The target was a MafI family immunity protein from Bacteroidota: MKKKLAALIEGAKILGLPQRDLDSTNDFLINHEYGLCYDTVITQLYEYDIEIDNKIYSLISKIAKDLSLSEDDYLFMKDLVRV

The starting binder was a nanobody, numbered sequentially along its chain: QVQLVESGGGLVQPGGSLRLSCAASGFPPGEFRRLFVGWFRQAPGQGLEAVAAIARITGSPYYADSVKGRFTISRDNSKNTLYLQMNSLRAEDTAVYYCAADRNTVRFLDGEAAYWGQGTLVTVSS

Structure prediction before any mutation:
């Protein structure tokens, strides 16, 4: 889970998530707050309307599985996949 | 109109318990569950302090170090209500407690929430 979350944060950085948000998510990750880390990354990507690709969406889905979330919990992120 | 209304504050002795409630109204259907929600407090002459919050997707709680193990946050999305169970209260917990909500998690934790309640006073005194 930790490696997948680090990859998601790096992907979000490349996509343009602001440094303030990245710092907060990294702090959660370092402190083993994986649920808060995940929640923050995806909700901030959505709040800023940052486009993602299918690779990032797949990663969001895989982490949700590790967190025992259902598809309905993250399906709204498909709105950011604009292909 | 969107409103957050706190209740459950009052006077309690050290070591006692209180349960705060925050009723949300005026949000479009389903919108309350999409908010990062939590409690802030402000003691007399002090700045605003984040006490506890709950993530909207994962339900993961955040607690300030000063309240960990004593306070429990929960939410009931069917009732649009947020709760704070406060146990083992101490004099330093005396403050006005505010319910707050925002769509932006980072902004919320920095005290920049879009929606605020009017506050409920908690006094912990012998």
């Amino acid at each position: 889970m930790k490696k997948k979350l680090a990859a998601l944060i790096e992907g979000a950085k490349i996509l343009g998530l602001p440094q303030r948000d990245l710092d907060s998510t990294n702090d959660f990750l370092i402190n083993h707050e994986y649920g808060l880390c995940y929640d923050t990354v995806i909700t901030q990507l959505y709040e800023y309307d940052i486009e993602i690709d299918n690779k990032i969406y797949s990663l969001i889905s895989k982490i949700a599985k590790d967190l025992s979330l259902s598809e309905d919990d993250y399906l709204f992120m498909k709105d950011l996949v604009r292909v | 109109q969107v409103q957050l209304v706190e209740s459950g504050g009052g006077l309690v002795q050290p070591g006692g318990s209180l349960r705060l409630s925050c009723a949300a109204s005026g949000f479009p259907p389903g919108e309350f569950r999409r908010l990062f929600v939590g409690w802030f407090r402000q003691a007399p002459g002090q700045g605003l302090e984040a006490v506890a919050a709950i993530a909207r997707i994962t339900g993961s709680p955040y607690y300030a170090d000063s309240v960990k193990g004593r306070f429990t946050i929960s939410r009931d999305n069917s009732k649009n209500t947020l709760y704070l169970q406060m146990n083992s209260l101490r004099a330093e917990d005396t403050a006005v407690y505010y319910c707050a909500a925002d769509r932006n998690t980072v902004r919320f934790l920095d005290g920049e929430a879009a929606y605020w309640g009017q506050g409920t006073l908690v006094t912990v005194s012998s």

Nothing was measured in the laboratory, and every structure and outcome here is a computed prediction.

With R56Q in place, predicted binding was stronger than for the starting design, and the mutation was kept. Arginine at this CDR2 position had rested against target T43 and hydrogen-bonded through its backbone to target D39. Glutamine retained only the T43 contact, so the contacts did not explain the gain.

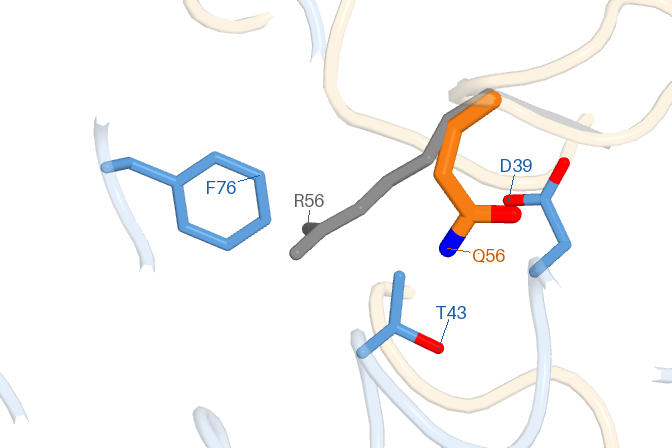
R56Q beside target D39, T43 and F76, with the old side chain gray, the new one orange and target residues blue. These views use one predicted model apiece and draw its polar contacts as dashes; the text goes by what most predictions agree on, which may be fewer bonds.

The verdict on Q56K, T105Q and V106Q together was likely worse binding than for the best design so far. Binder K56 regained the backbone bond to target D39 and Q105 hydrogen-bonded to target T40, but Q106 lost valine's contact with target D21. Binder L109 also left target F28, suggesting that the longer side chains unsettled CDR3.

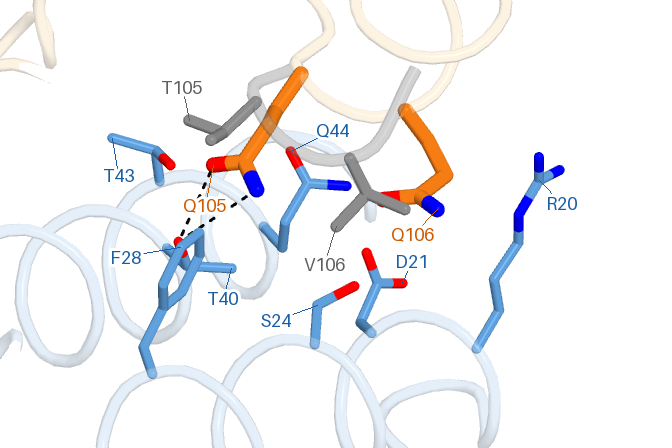
V106Q and T105Q near target R20, D21, F28 and T40.

V106A appeared to favor binding in the model and was carried forward. Alanine stayed against target R20 while giving up D21, and binder R34 gained contact with target Y46 and a salt bridge to E47. A smaller side chain in CDR3 may have let the other loops settle closer.

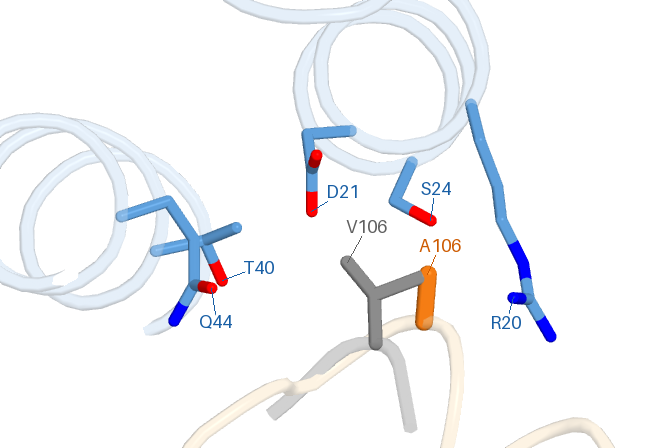
V106A near target R20, D21 and S24.

With R107Y, binding was predicted to weaken. Tyrosine lay against target R20, which arginine had only grazed, but binder D110 lost its salt bridge to R20 and binder T105 left target F28. The ring may have disturbed more of CDR3 than it repaid.

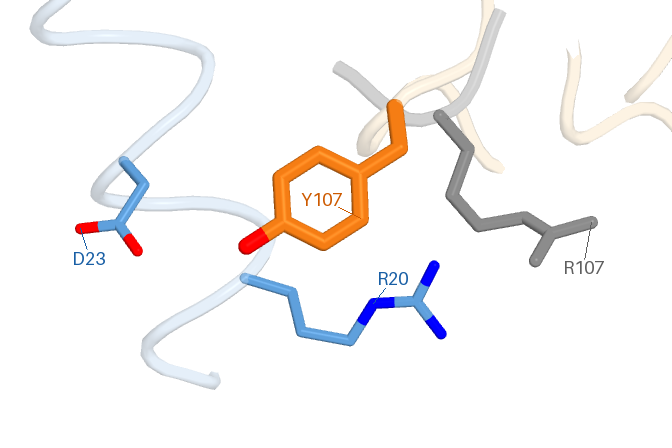
R107Y near target R20 and D23, with the old binder laid onto the new pose.

For T58V, A106L and D110N, the forecast was far worse binding. In CDR2, T58 had hydrogen-bonded to target G35 and D39; valine, similar in size but lacking a hydroxyl, kept only packing contacts. In CDR3, L106 still met target R20, while neutral N110 lost the salt bridge to it. Either polar loss could have contributed.

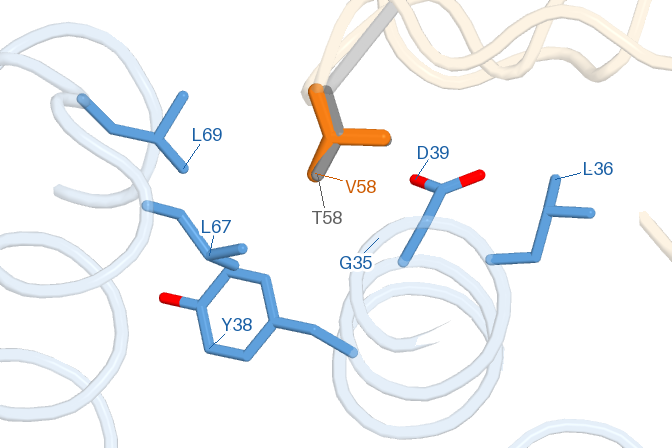
T58V among target G35, Y38 and D39.

A55Y seemed strongly unfavorable to modelled binding. This CDR2 alanine had fitted against target D39. Tyrosine reached target T43 as well, but binder I57 lost its backbone bond and packing with D39, which suggested too little room for a ring.

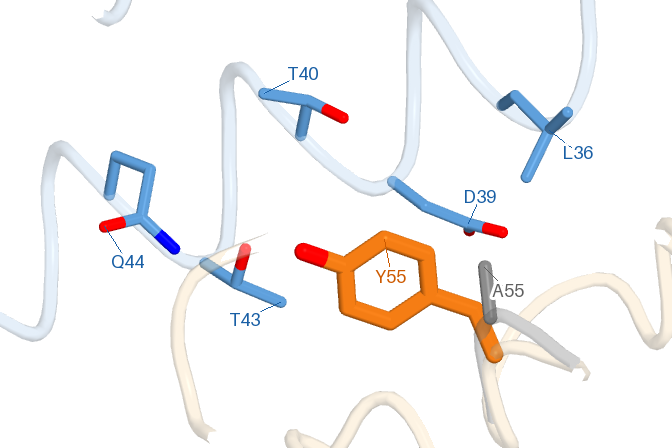
A55Y beside target D39 and T43.

With R33E, I57F and S60R, predicted binding was much weaker. Binder position 33 had no lasting contact before or after. In CDR2, phenylalanine kept target T43 and F76 but lost isoleucine's hold on D39, I42 and D73. Binder R60 formed a salt bridge to D39, yet binder T58 lost its backbone bond there. The new charge pair apparently could not replace the loop's close fit.

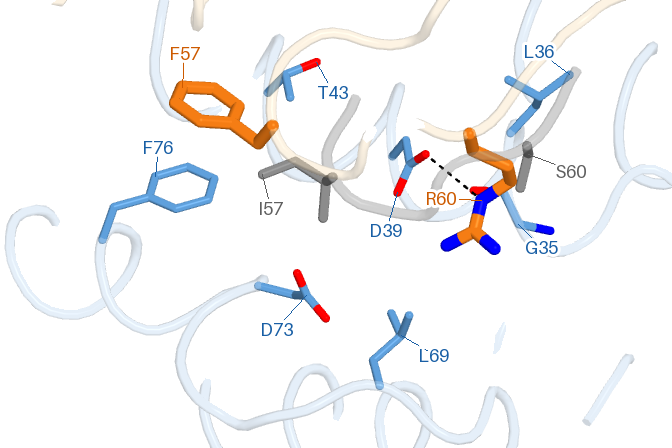
I57F and S60R near target G35, D39, T43 and F76.

The round combining R34Y, S60F and D110E came to likely worse binding. Binder Y34 traded the salt bridge with target E47 for contact with F76, and binder E110 preserved the bridge to target R20. Binder F60 spread onto target L67 and L69, but neighboring I57 came away from target D39 and D73, perhaps outweighing the added hydrophobic contact.

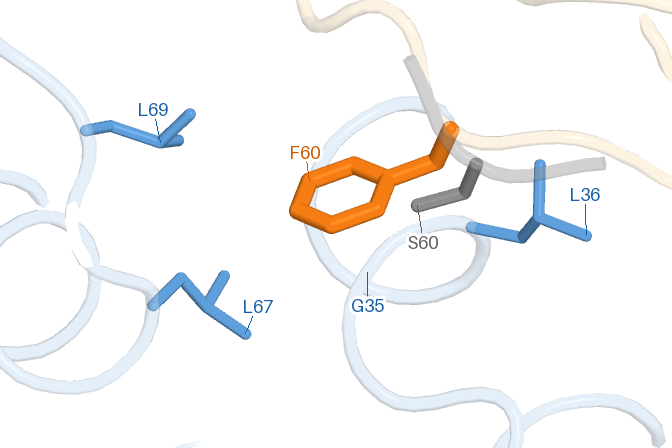
S60F among target G35, L36, L67 and L69.

F36R appeared inconsequential for predicted binding and was not kept. This CDR1 position exchanged hydrophobic contact with target L36 for a salt bridge to D39 and a hydrogen bond to T40. Binder R34 meanwhile lost target Y46 and E47, so gains and losses may have cancelled.

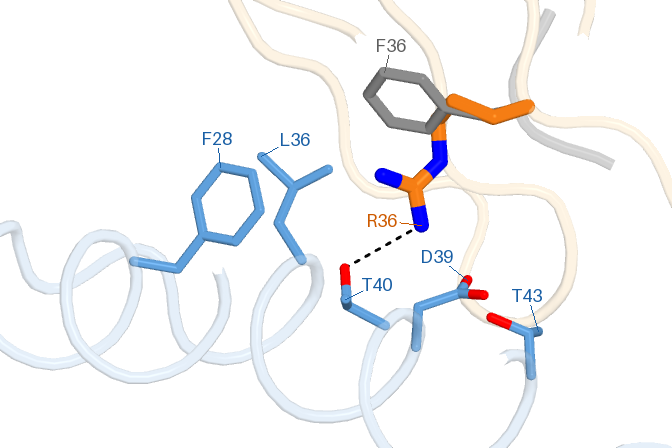
F36R near target L36, D39 and T40.

With R34N and A106D, computed binding fell far below that of the best design so far. The shorter binder N34 no longer reached target Y46 or E47. Binder D106 gained hydrogen bonds to target R20, D21 and S24, but placed its negative charge near that of D21, a plausible source of repulsion.

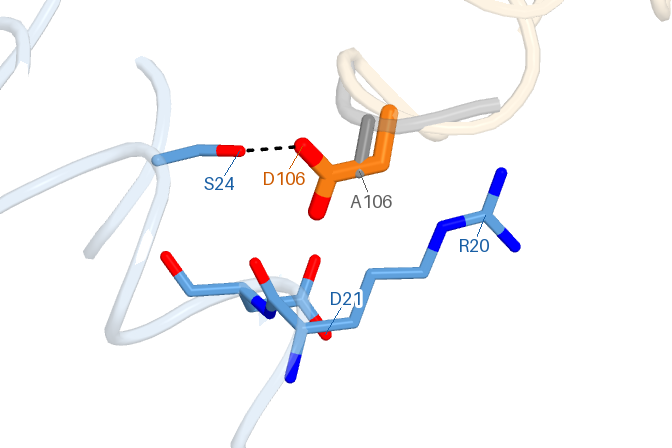
A106D beside target R20, D21 and S24.

The verdict on R33K with R107A was likely better binding, and both were kept. Binder position 33 still had no steady partner, position 107 still only brushed target R20, and binder R34 lost target Y46. The contacts offered no explanation, though removing a positive charge near R20 may have helped.

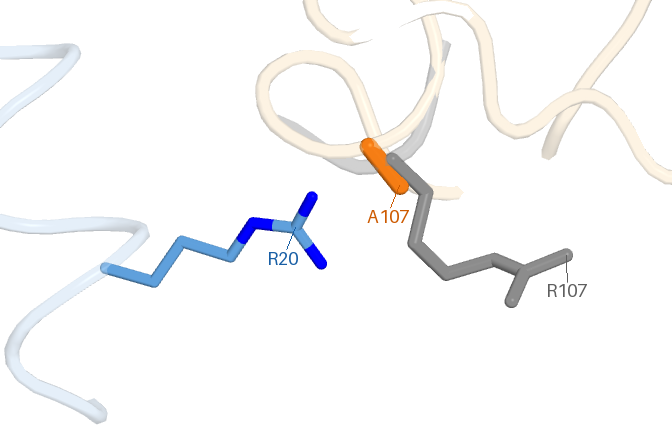
R107A near target R20.

T105W, placed in this new design, looked highly unfavorable to predicted binding. Tryptophan met target F28 as threonine had, but binder F36 left target L36, and CDR2 lost a backbone bond to target D39 and contact with L69. Bulk in CDR3 seemed to shift the other loops.

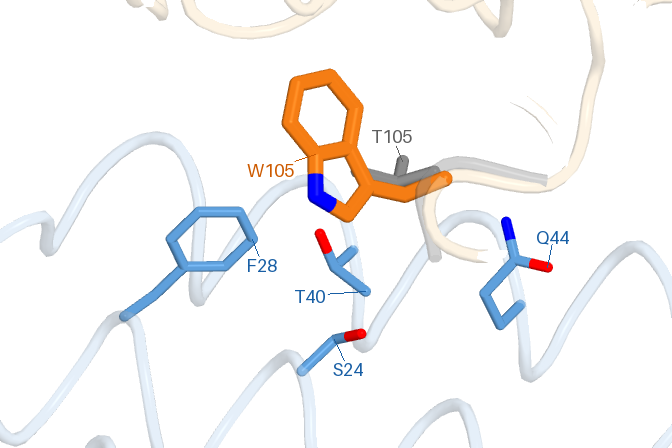
T105W among target S24, F28, T40 and Q44.

With P61L, binding was expected to be weaker. Neither residue did more than skim target E33 and L36, yet binder Q56 lost target D39 and T43, and binder I57 lost its packing against D39. Proline restricts the backbone and may have held CDR2 in shape.

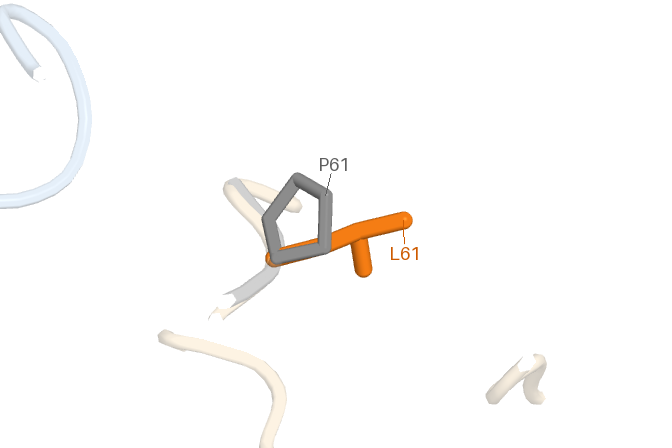
P61L, with no target residue close enough to be drawn.

For Q56H and E112W, the prediction was much worse binding. Binder H56 kept the backbone bond to target D39 but lost T43, while tryptophan in CDR3 gave up the salt bridge to target R20. Binder T58, N104 and T105 also lost contacts, so the cost may have come from a wider disturbance by the rings.

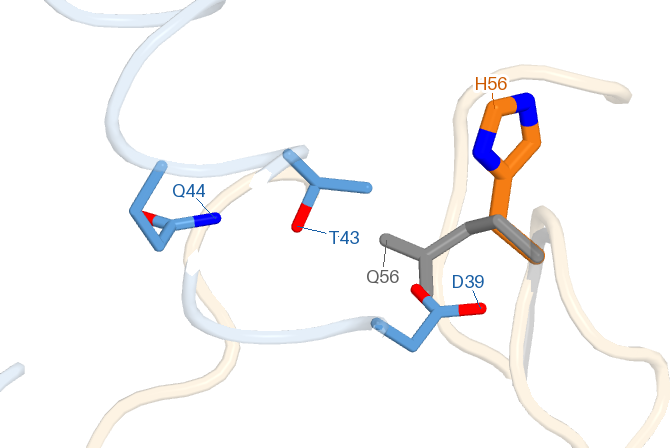
Q56H near target D39, T43 and Q44.

V37M, Q56G and G59R together seemed favorable to modelled binding, and all were carried forward. Binder M37 made no steady contact, G56 kept the backbone bond to target D39 while losing T43, and R59 only grazed target D73. In CDR1, K33 gained a hydrogen bond to the backbone of target D72, and R34 settled against target Y46 and F76. These gains may have outweighed losses in CDR2, including the side-chain bond from T58 to target D39, but no single mutation could be credited.

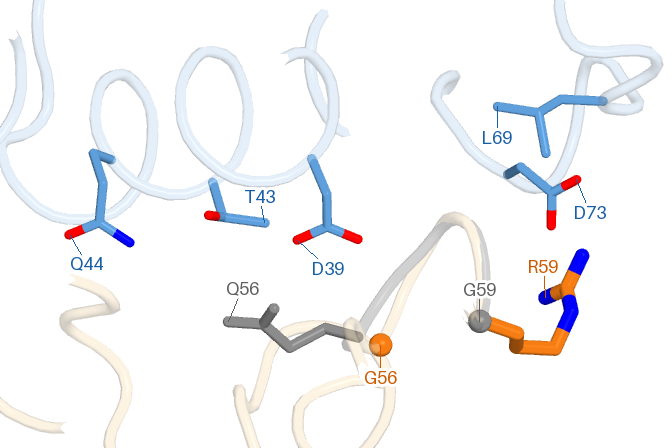
Q56G and G59R near target D39, T43 and D73.

With A106D alone, predicted binding was weaker than for the best design so far. Aspartate added hydrogen bonds to target R20 and S24 but again sat near target D21, which lost its bond to binder N104. Repulsion and the cost of stripping water from a carboxylate probably exceeded the gains.

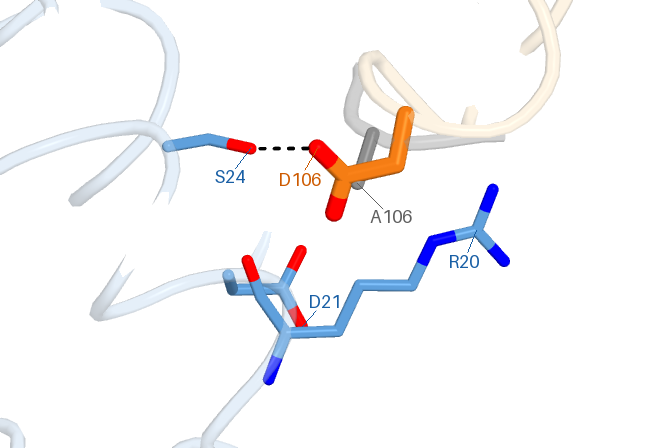
A106D with target R20, D21 and S24.

E112D amounted to likely no change and was not adopted. The shorter acid in CDR3 scarcely reached target R20, which suggested that glutamate's salt bridge was dispensable while binder D110 still paired with R20.

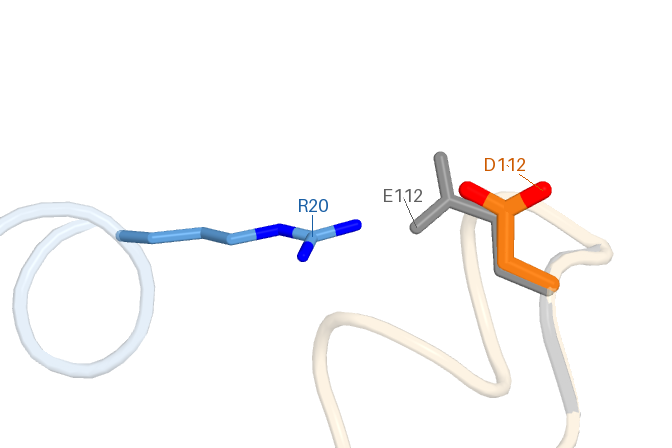
E112D near target R20.

K33R, G56R and T105V appeared sharply unfavorable to computed binding. Binder R56 added a salt bridge to target D39 and a hydrogen bond to T43. However, binder R33 lost the bond to target D72, V105 lost target F28, and T58 no longer nestled against D39. Which mutation cost most could not be resolved.

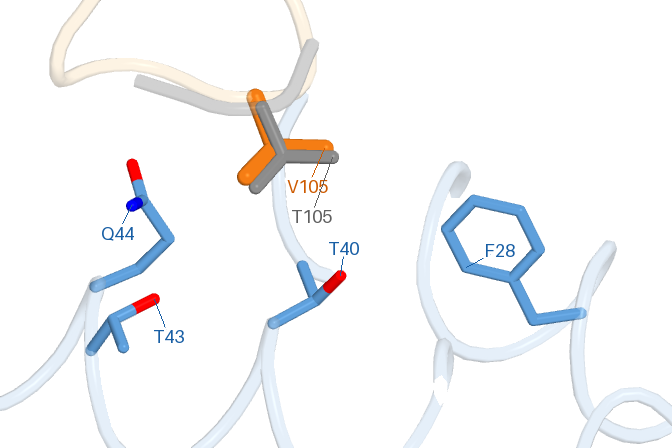
T105V near target F28 and T40.

With K33V and N104F, predicted binding was about the same, and neither was kept. Binder V33 lost the bond to target D72. In CDR3, phenylalanine replaced hydrogen bonds to target D21, Q44 and Y48 with packing against E47 and Y48, and binder R103 gained a salt bridge to E47. The new contacts may have balanced those lost.

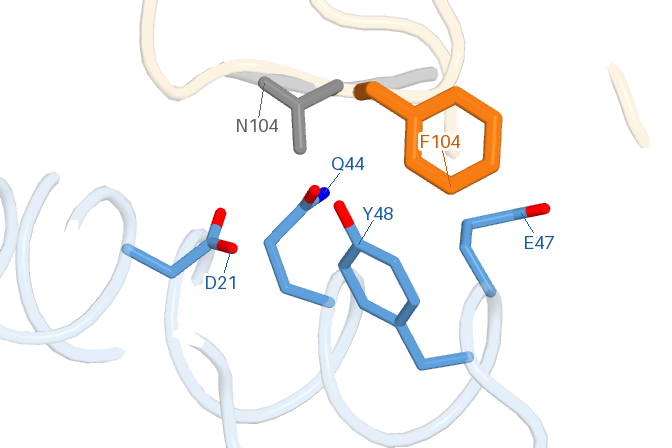
N104F among target D21, Q44, E47 and Y48.

The best design overall carried R33K, V37M, R56G, G59R, V106A and R107A, and was predicted to bind far better than the start, with a confidently modelled interface: QVQLVESGGGLVQPGGSLRLSCAASGFPPGEFKRLFMGWFRQAPGQGLEAVAAIAGITRSPYYADSVKGRFTISRDNSKNTLYLQMNSLRAEDTAVYYCAADRNTAAFLDGEAAYWGQGTLVTVSS

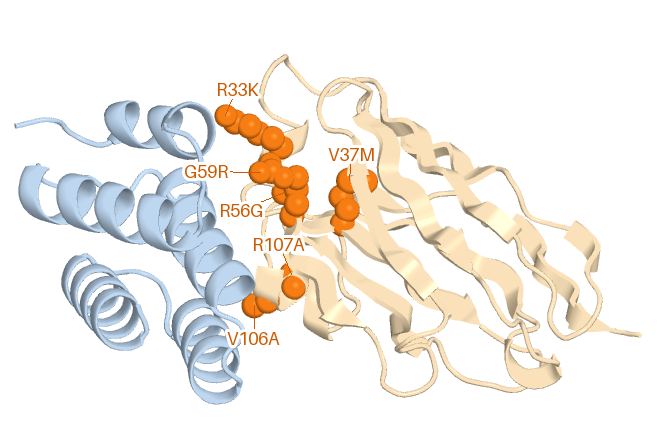
The final complex, with the target pale blue, the binder pale orange and side chains that differ from the start as orange spheres.

The predictions favored a binder whose CDR2 fitted closely around target G35 and D39, with backbone hydrogen bonds from positions 56 to 58. That fit went with a small A55, a branched hydrophobic I57, a hydroxyl-bearing T58, a small S60 and proline at 61. Position 56 did better with glutamine than arginine and accepted glycine alongside other mutations. In CDR1, the long basic side chains of K33 and R34 accompanied contacts with target D72, Y46 and F76, while position 36 took phenylalanine or arginine.

In CDR3, the predictions favored a compact T105 against target F28 and T40, alanine at 106, and an acid at 110 facing target R20. The salt bridge from binder E112 appeared optional, and position 104 tolerated a ring when paired with K33V. They disfavored large rings at binder positions 55 and 105, tyrosine at 107, and negative charge at 106 beside target D21. Added salt bridges or hydrophobic contacts generally failed to improve predicted binding when they came with a looser fit around target D39.